Client: The target is the DUF3293 domain-containing protein from Azospira inquinata.

Target sequence: MAEAPSRTNLAAAYAATTYRVWFPEGPLDLRVGRRSPPLAARMGRLGMVGWAVITPCNPGSRPLSPQANQARREALAACLARRGGGAGWRWWPAENRADQGDWPVEPGFLVLFPRAGRRAARALGRLFGQNALVWGWRKGAGQLLWLPSPGGARRAKGEEPGFSGFFLKKPGKLSFLPGGSGAPGLE

Starting minibinder: MDFREIVIELAEESGNSAAVVLARSGDLEVVFLLLYYAASPDRDQVRKALYQNEDLREAFEELDED

Co-folded model of the target and the binder:
Amino acid sequence: MAEAPSRTNLAAAYAATTYRVWFPEGPLDLRVGRRSPPLAARMGRLGMVGWAVITPCNPGSRPLSPQANQARREALAACLARRGGGAGWRWWPAENRADQGDWPVEPGFLVLFPRAGRRAARALGRLFGQNALVWGWRKGAGQLLWLPSPGGARRAKGEEPGFSGFFLKKPGKLSFLPGGSGAPGLE
Amino acid sequence: MDFREIVIELAEESGNSAAVVLARSGDLEVVFLLLYYAASPDRDQVRKALYQNEDLREAFEELDED
Repeated sequence: MAEAPSRTNLAAAYAATTYRVWFPEGPLDLRVGRRSPPLAARMGRLGMVGWAVITPCNPGSRPLSPQANQARREALAACLARRGGGAGWRWWPAENRADQGDWPVEPGFLVLFPRAGRRAARALGRLFGQNALVWGWRKGAGQLLWLPSPGGARRAKGEEPGFSGFFLKKPGKLSFLPGGSGAPGLE
Repeated sequence: MDFREIVIELAEESGNSAAVVLARSGDLEVVFLLLYYAASPDRDQVRKALYQNEDLREAFEELDED
């Protein structure tokens, strides 16, 4: 059985990643451990409190075909459009870009929450089988939010892994454009 | 019918090519999410699917902040 990457190795990989967000006026790059004054300013204007960068691609750091990853992007976009519109979330296309190496660029989204949004971000990351995601407060440095391994051994009864949430108010238009134009969730 | 059978049936009935790709790759929870959010499938089938998959049902509850 192949050994799962250690959290230390994964943390190093996440620290060596640029999270590029495609706003209409141009890209904004985020990093674990760094504050982003431009992001904080945008969030202040929008009344937002928390942010996350979430990718649905390559669950558990296992590469999938481009076709499967594209379909997973469509699933996350549909979830954001339907769930986030009623909750006041805002989101834009983003990409996880490794600083070096041959790991493929992983599309995803920056999501802004009018509340902390940590539980929602965690749930989204778990639904798509991710090892971790980047989350932060408006003025805070991005930090890793570690997610439980999906499908692990069941634990003692009554201590179930937490995936929760069943809601949707309205469907949204599925749209994804590299380069930041036509961002979903904007008026 | 179990979760797998319900989700595969929904994917094949949907006409959504992304759902079929995901179903063939075994991403059944993600197929359910795509169909639920993009296609608004029959409510009875949604409930039957969630009844068969406690982990997915719990994840929907965690997203519910209302």

Consultant: Every structure and effect on binding here is a prediction model's presumably reasonable guess, and none is measured.

Client: The binder's V30, in helix 3, rests against the target's R72 and F128. What does V30A do?

Consultant: It ranks worse than the start and is dropped. The pose shifts, and alanine keeps R72 but loses F128, probably because a methyl group is too short to reach the ring.

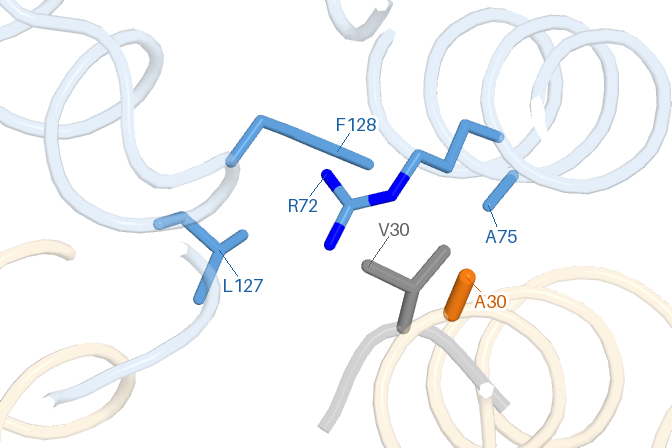
V30A near the target's R72 and F128, with the old side chain gray, the new one orange and target residues blue. In every panel, a dashed line is a polar contact in that particular model; the text counts only contacts that most of the models share.

Client: And Y37L? That helix 3 tyrosine lies against the target's A78, C79 and R82, with a backbone hydrogen bond to R82.

Consultant: This variant is far less likely to bind, by the model, which cannot place it confidently. Leucine lacks the broad ring and the hydroxyl, and either loss could matter. Tyrosine stays.

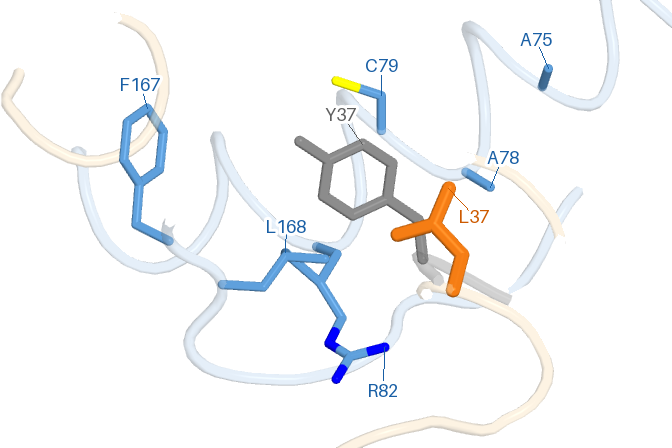
Y37L laid onto the earlier pose, near the target's A78, C79 and R82.

Client: What about F60V, in helix 5, where phenylalanine has no consistent target contact?

Consultant: The ranking is about the same, so it is not kept. Valine grazes the target's L127. In a shifted pose, the binder's L63 meets the target's R83, and its D66 hydrogen-bonds with R83 and A120, to no net predicted benefit.

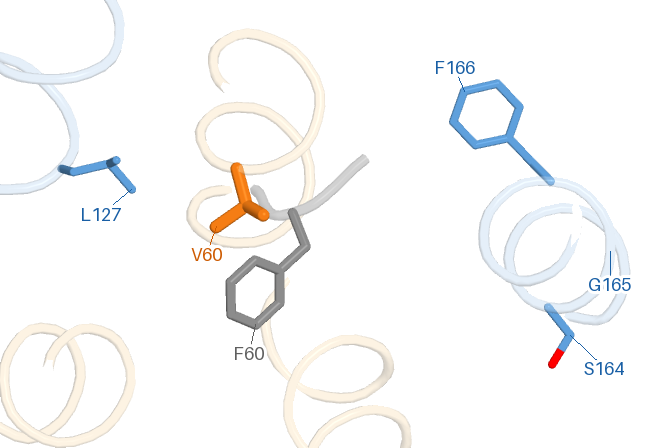
F60V with the target's L127 and F166.

Client: D66, at the binder's tail, has no regular partner in the starting design. How does D66S fare?

Consultant: It ranks better and becomes the best design so far. The pose adjusts, serine settles against the target's R119 and A120, and the binder's L63 gains R83. A small, uncharged side chain may tuck in more easily than aspartate.

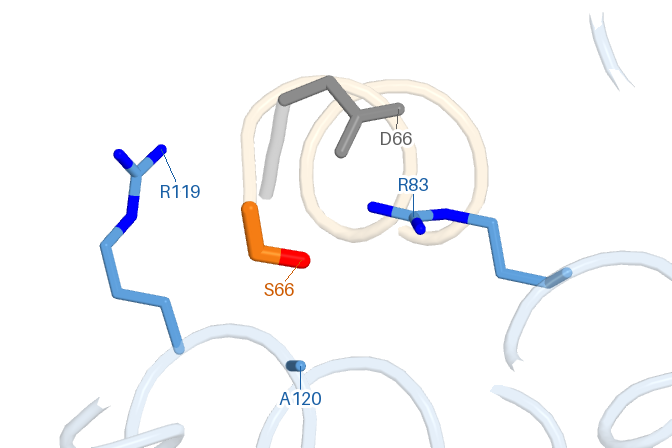
D66S near the target's R83, R119 and A120, with the old binder laid onto the new pose.

Client: On that design, what about A38G+E65N? A38 in helix 3 brushes the target's A78, and E65 in helix 5 forms a salt bridge with its R119.

Consultant: The pair is expected to hurt and is dropped. Glycine skims A78 and R82, while asparagine loses the bridge and grazes R83. The shifted pose brings the binder's A18 and V21 against the target but parts its L34 from the target's E74. Either the lost charge pair or glycine loosening the helix could be responsible.

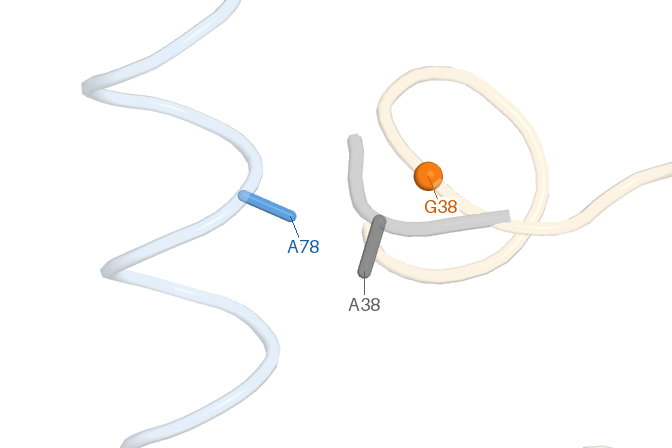
A38G beside the target's A78, with the old binder laid onto the new pose.

Client: V21, in helix 2, has no lasting target contact in the best design so far. What happens with V21E?

Consultant: Binding becomes less likely, by the model, so valine stays. The pose moves and glutamate finds no partner either, so the contacts don't explain the drop.

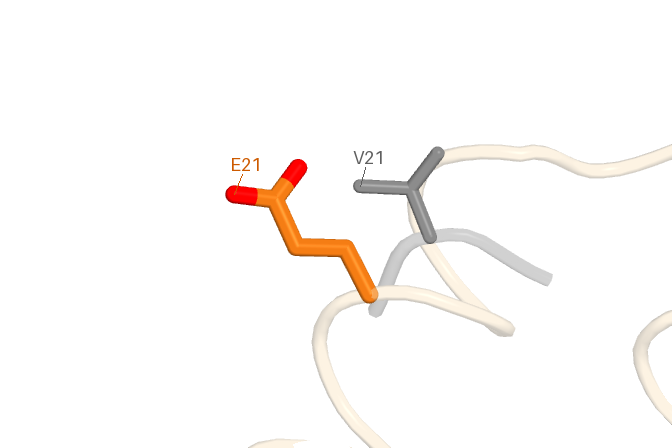
V21E, with no target residue close enough to draw.

Client: R57, in helix 5, also makes no steady contact with the target. And R57A?

Consultant: It ranks far worse and is discarded. Alanine has no partner either, yet the binder adopts a different pose. Arginine might support the binder's own fold, but that is a guess.

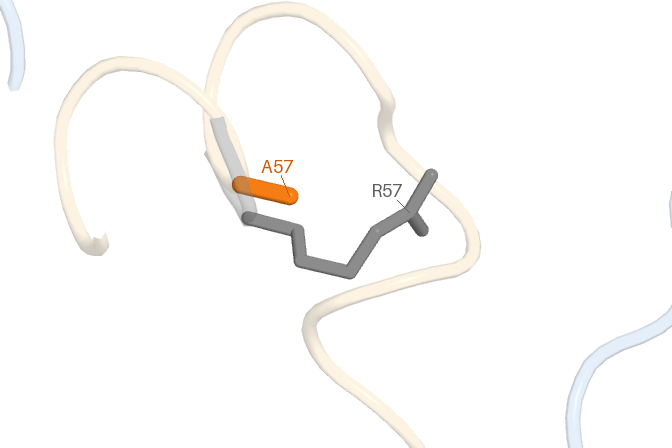
R57A, with the old binder laid onto the new pose and no target residue close enough to draw.

Client: At this stage the binder's V30 leans on the target's R72. What does V30Y do?

Consultant: It is expected to hurt badly, and no reliable pose emerges. Tyrosine is probably too bulky. Since alanine also ranks worse, the spot seems to suit something of middling size, and valine stays.

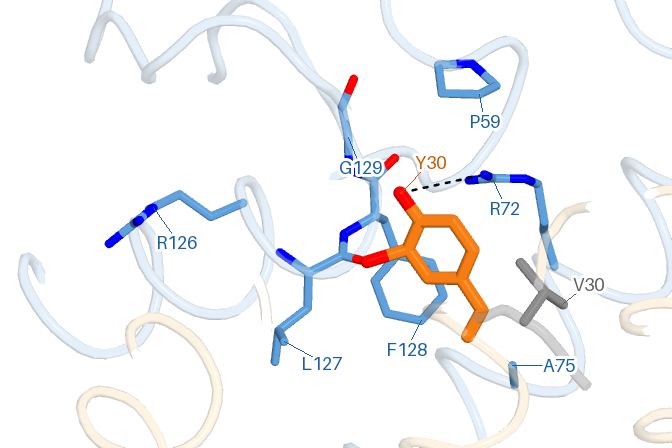
V30Y among the target's R72, A75, L127 and F128.

Client: With D66S in place, the binder's F60 sits against the target's L127. How does F60V fare here?

Consultant: It ranks better and joins the best design so far. Valine only brushes L127, but the pose shifts: the binder's A18 and V21 meet the target's A71 and Q67, and its E62 forms a salt bridge with R119. The binder's L63 lets go of A120, and its S66 of R119. Removing the ring may let the helices reseat, a benefit that apparently depends on the background, since the edit was neutral before.

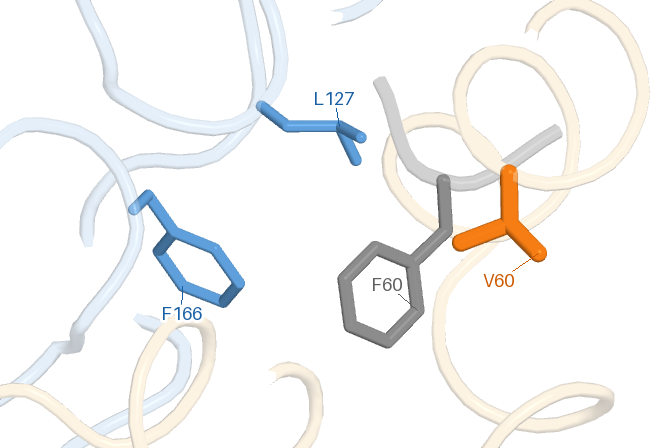
F60V beside the target's L127 and F166.

Client: What about D55L? That helix 5 aspartate only just reaches the target's R126.

Consultant: The model finds it much less likely to bind and gives no trustworthy pose, so aspartate stays. Its negative charge may suit the nearby arginine, or help stabilize the binder's helix.

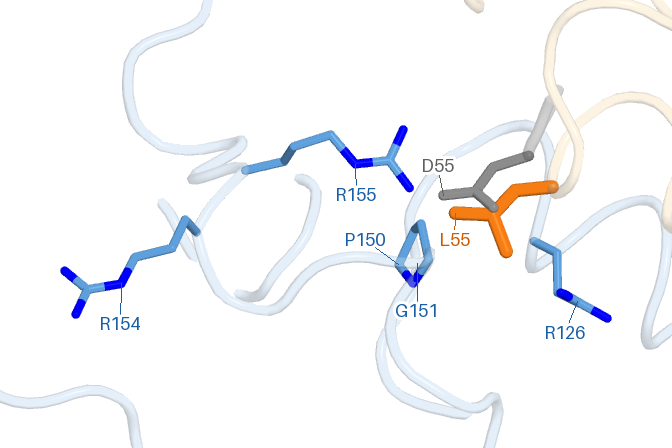
D55L near the target's R126, G151, R154 and R155.

Client: And L28Y+V31A, in helix 3, where neither residue keeps contact with the target?

Consultant: Together they are expected to help, and both enter the best design so far. Neither new residue holds a target contact, and the shifted pose even separates the binder's E58 and A59 from the target's R126. The contacts don't account for the gain, and neither edit can be credited alone.

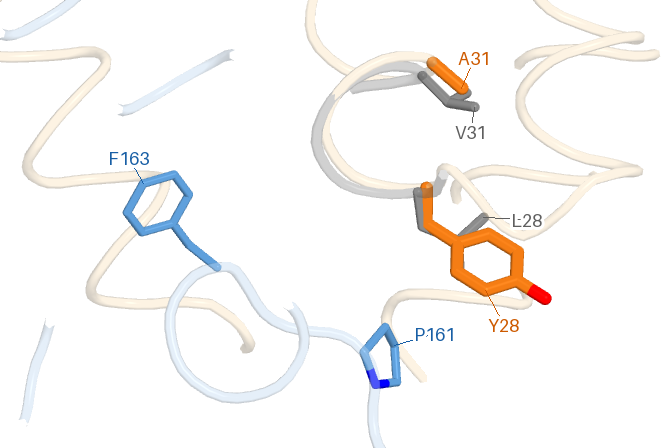
L28Y+V31A with the target's P161 and F163.

Client: The binder's A59, in helix 5, touches the target's L127. What comes of A59L?

Consultant: This variant is more likely to bind, by the model, and becomes the best design so far. Leucine keeps L127 and adds R126. Its longer nonpolar side chain probably fills space against the arginine's hydrocarbon stem.

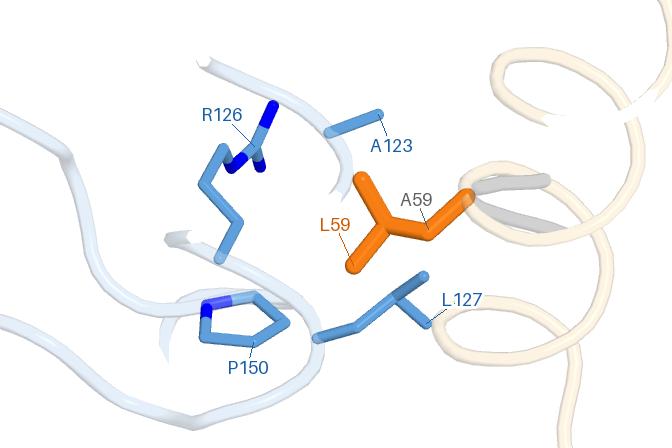
A59L beside the target's A123, R126 and L127.

Client: What about L34F+L63M? L34 in helix 3 rests on the target's A75, and L63 in helix 5 nestles among its R83, W89, L124 and L127.

Consultant: The pair ranks worse, so both leucines stay. Phenylalanine spreads over E74, A75 and A78. Methionine trades W89 for A123 and adds a backbone hydrogen bond to R83, while the shift pulls the binder's E62 off A123. Either the bulky ring or the flexible methionine could fit less snugly, despite the new contacts.

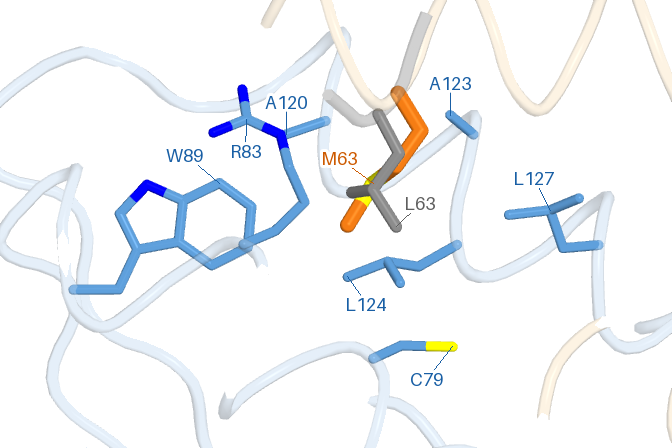
L63M among the target's R83, W89, A123, L124 and L127.

Client: The binder's E65 now has no steady partner on the target. What does E65N do alone?

Consultant: The ranking is essentially unchanged, and the edit is not kept. The pose shifts, but asparagine finds no partner either. This doesn't convict A38G in the earlier pair, because E65 had a salt bridge to lose then.

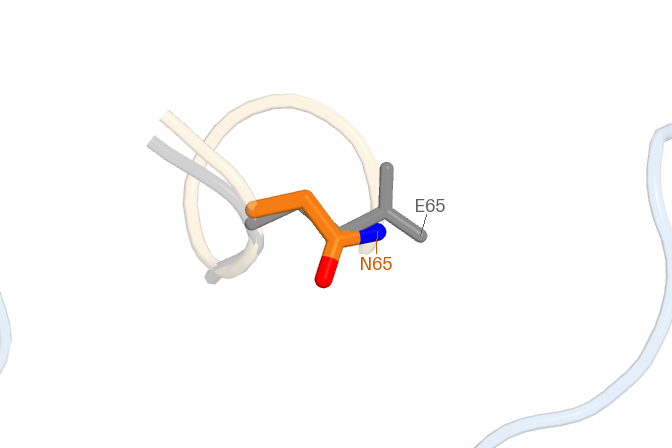
E65N, with the old binder laid onto the new pose and no target residue close enough to draw.

Client: And D27S+L34W? The binder's D27, in a loop, forms a salt bridge with the target's R72, and its L34 lies on A75.

Consultant: They are expected to hurt, and neither is kept. Serine offers R72 a hydrogen bond in place of the bridge, and tryptophan still meets only A75, though the binder's L33 gains C79 as the pose moves. The lost charge pair, the extra bulk or both may be at fault.

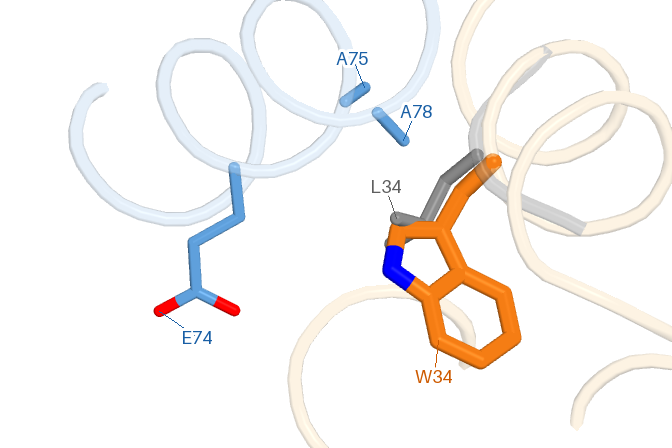
L34W near the target's E74, A75 and A78.

Client: Which design comes out on top?

Consultant: The one carrying L28Y+V31A+A59L+F60V+D66S. It ranks far better than the start, and its predicted interface is confident.

Final sequence: MDFREIVIELAEESGNSAAVVLARSGDYEVAFLLLYYAASPDRDQVRKALYQNEDLRELVEELDES

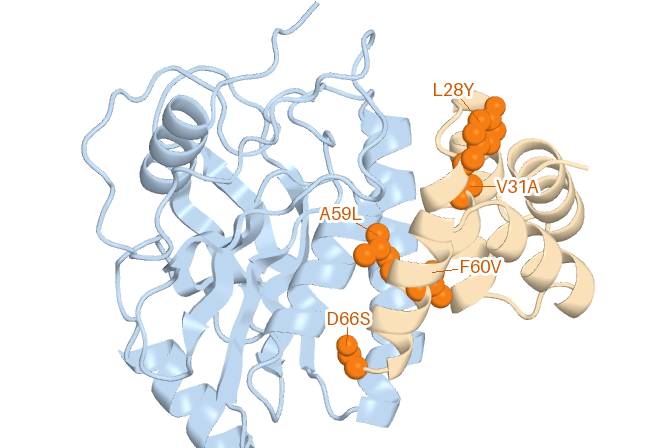
The final complex, with the target pale blue, the binder pale orange and the changed side chains as orange spheres.

Client: So what does this target want from a binder?

Consultant: The predictions favor nonpolar side chains laid across its helices, with acids to meet its arginines. In the binder's helix 3, they favor tyrosine at 37 against the target's A78, C79, R82 and R83, valine at 30 against R72 and F128, and leucines at 33 and 34 against L127, F128 and A75. The binder's A18, V21 and L22 cover the target's A71 and its neighbors.

In helix 5, they favor leucine at 59 against the target's R126 and L127, leucine at 63 by W89 and L124, and valine at 60 once a small serine sits at 66. The binder's D27, E62 and D64 pair with the target's R72, R119 and R83, respectively.

The models disfavor shrinking or greatly enlarging the binder's V30, replacing Y37 with leucine, and putting glutamate at 21. Aromatics at 34 are doubtful, though they appear only in paired edits. D55 and R57 are best left alone, since their replacements rank far worse despite how little either touches the target.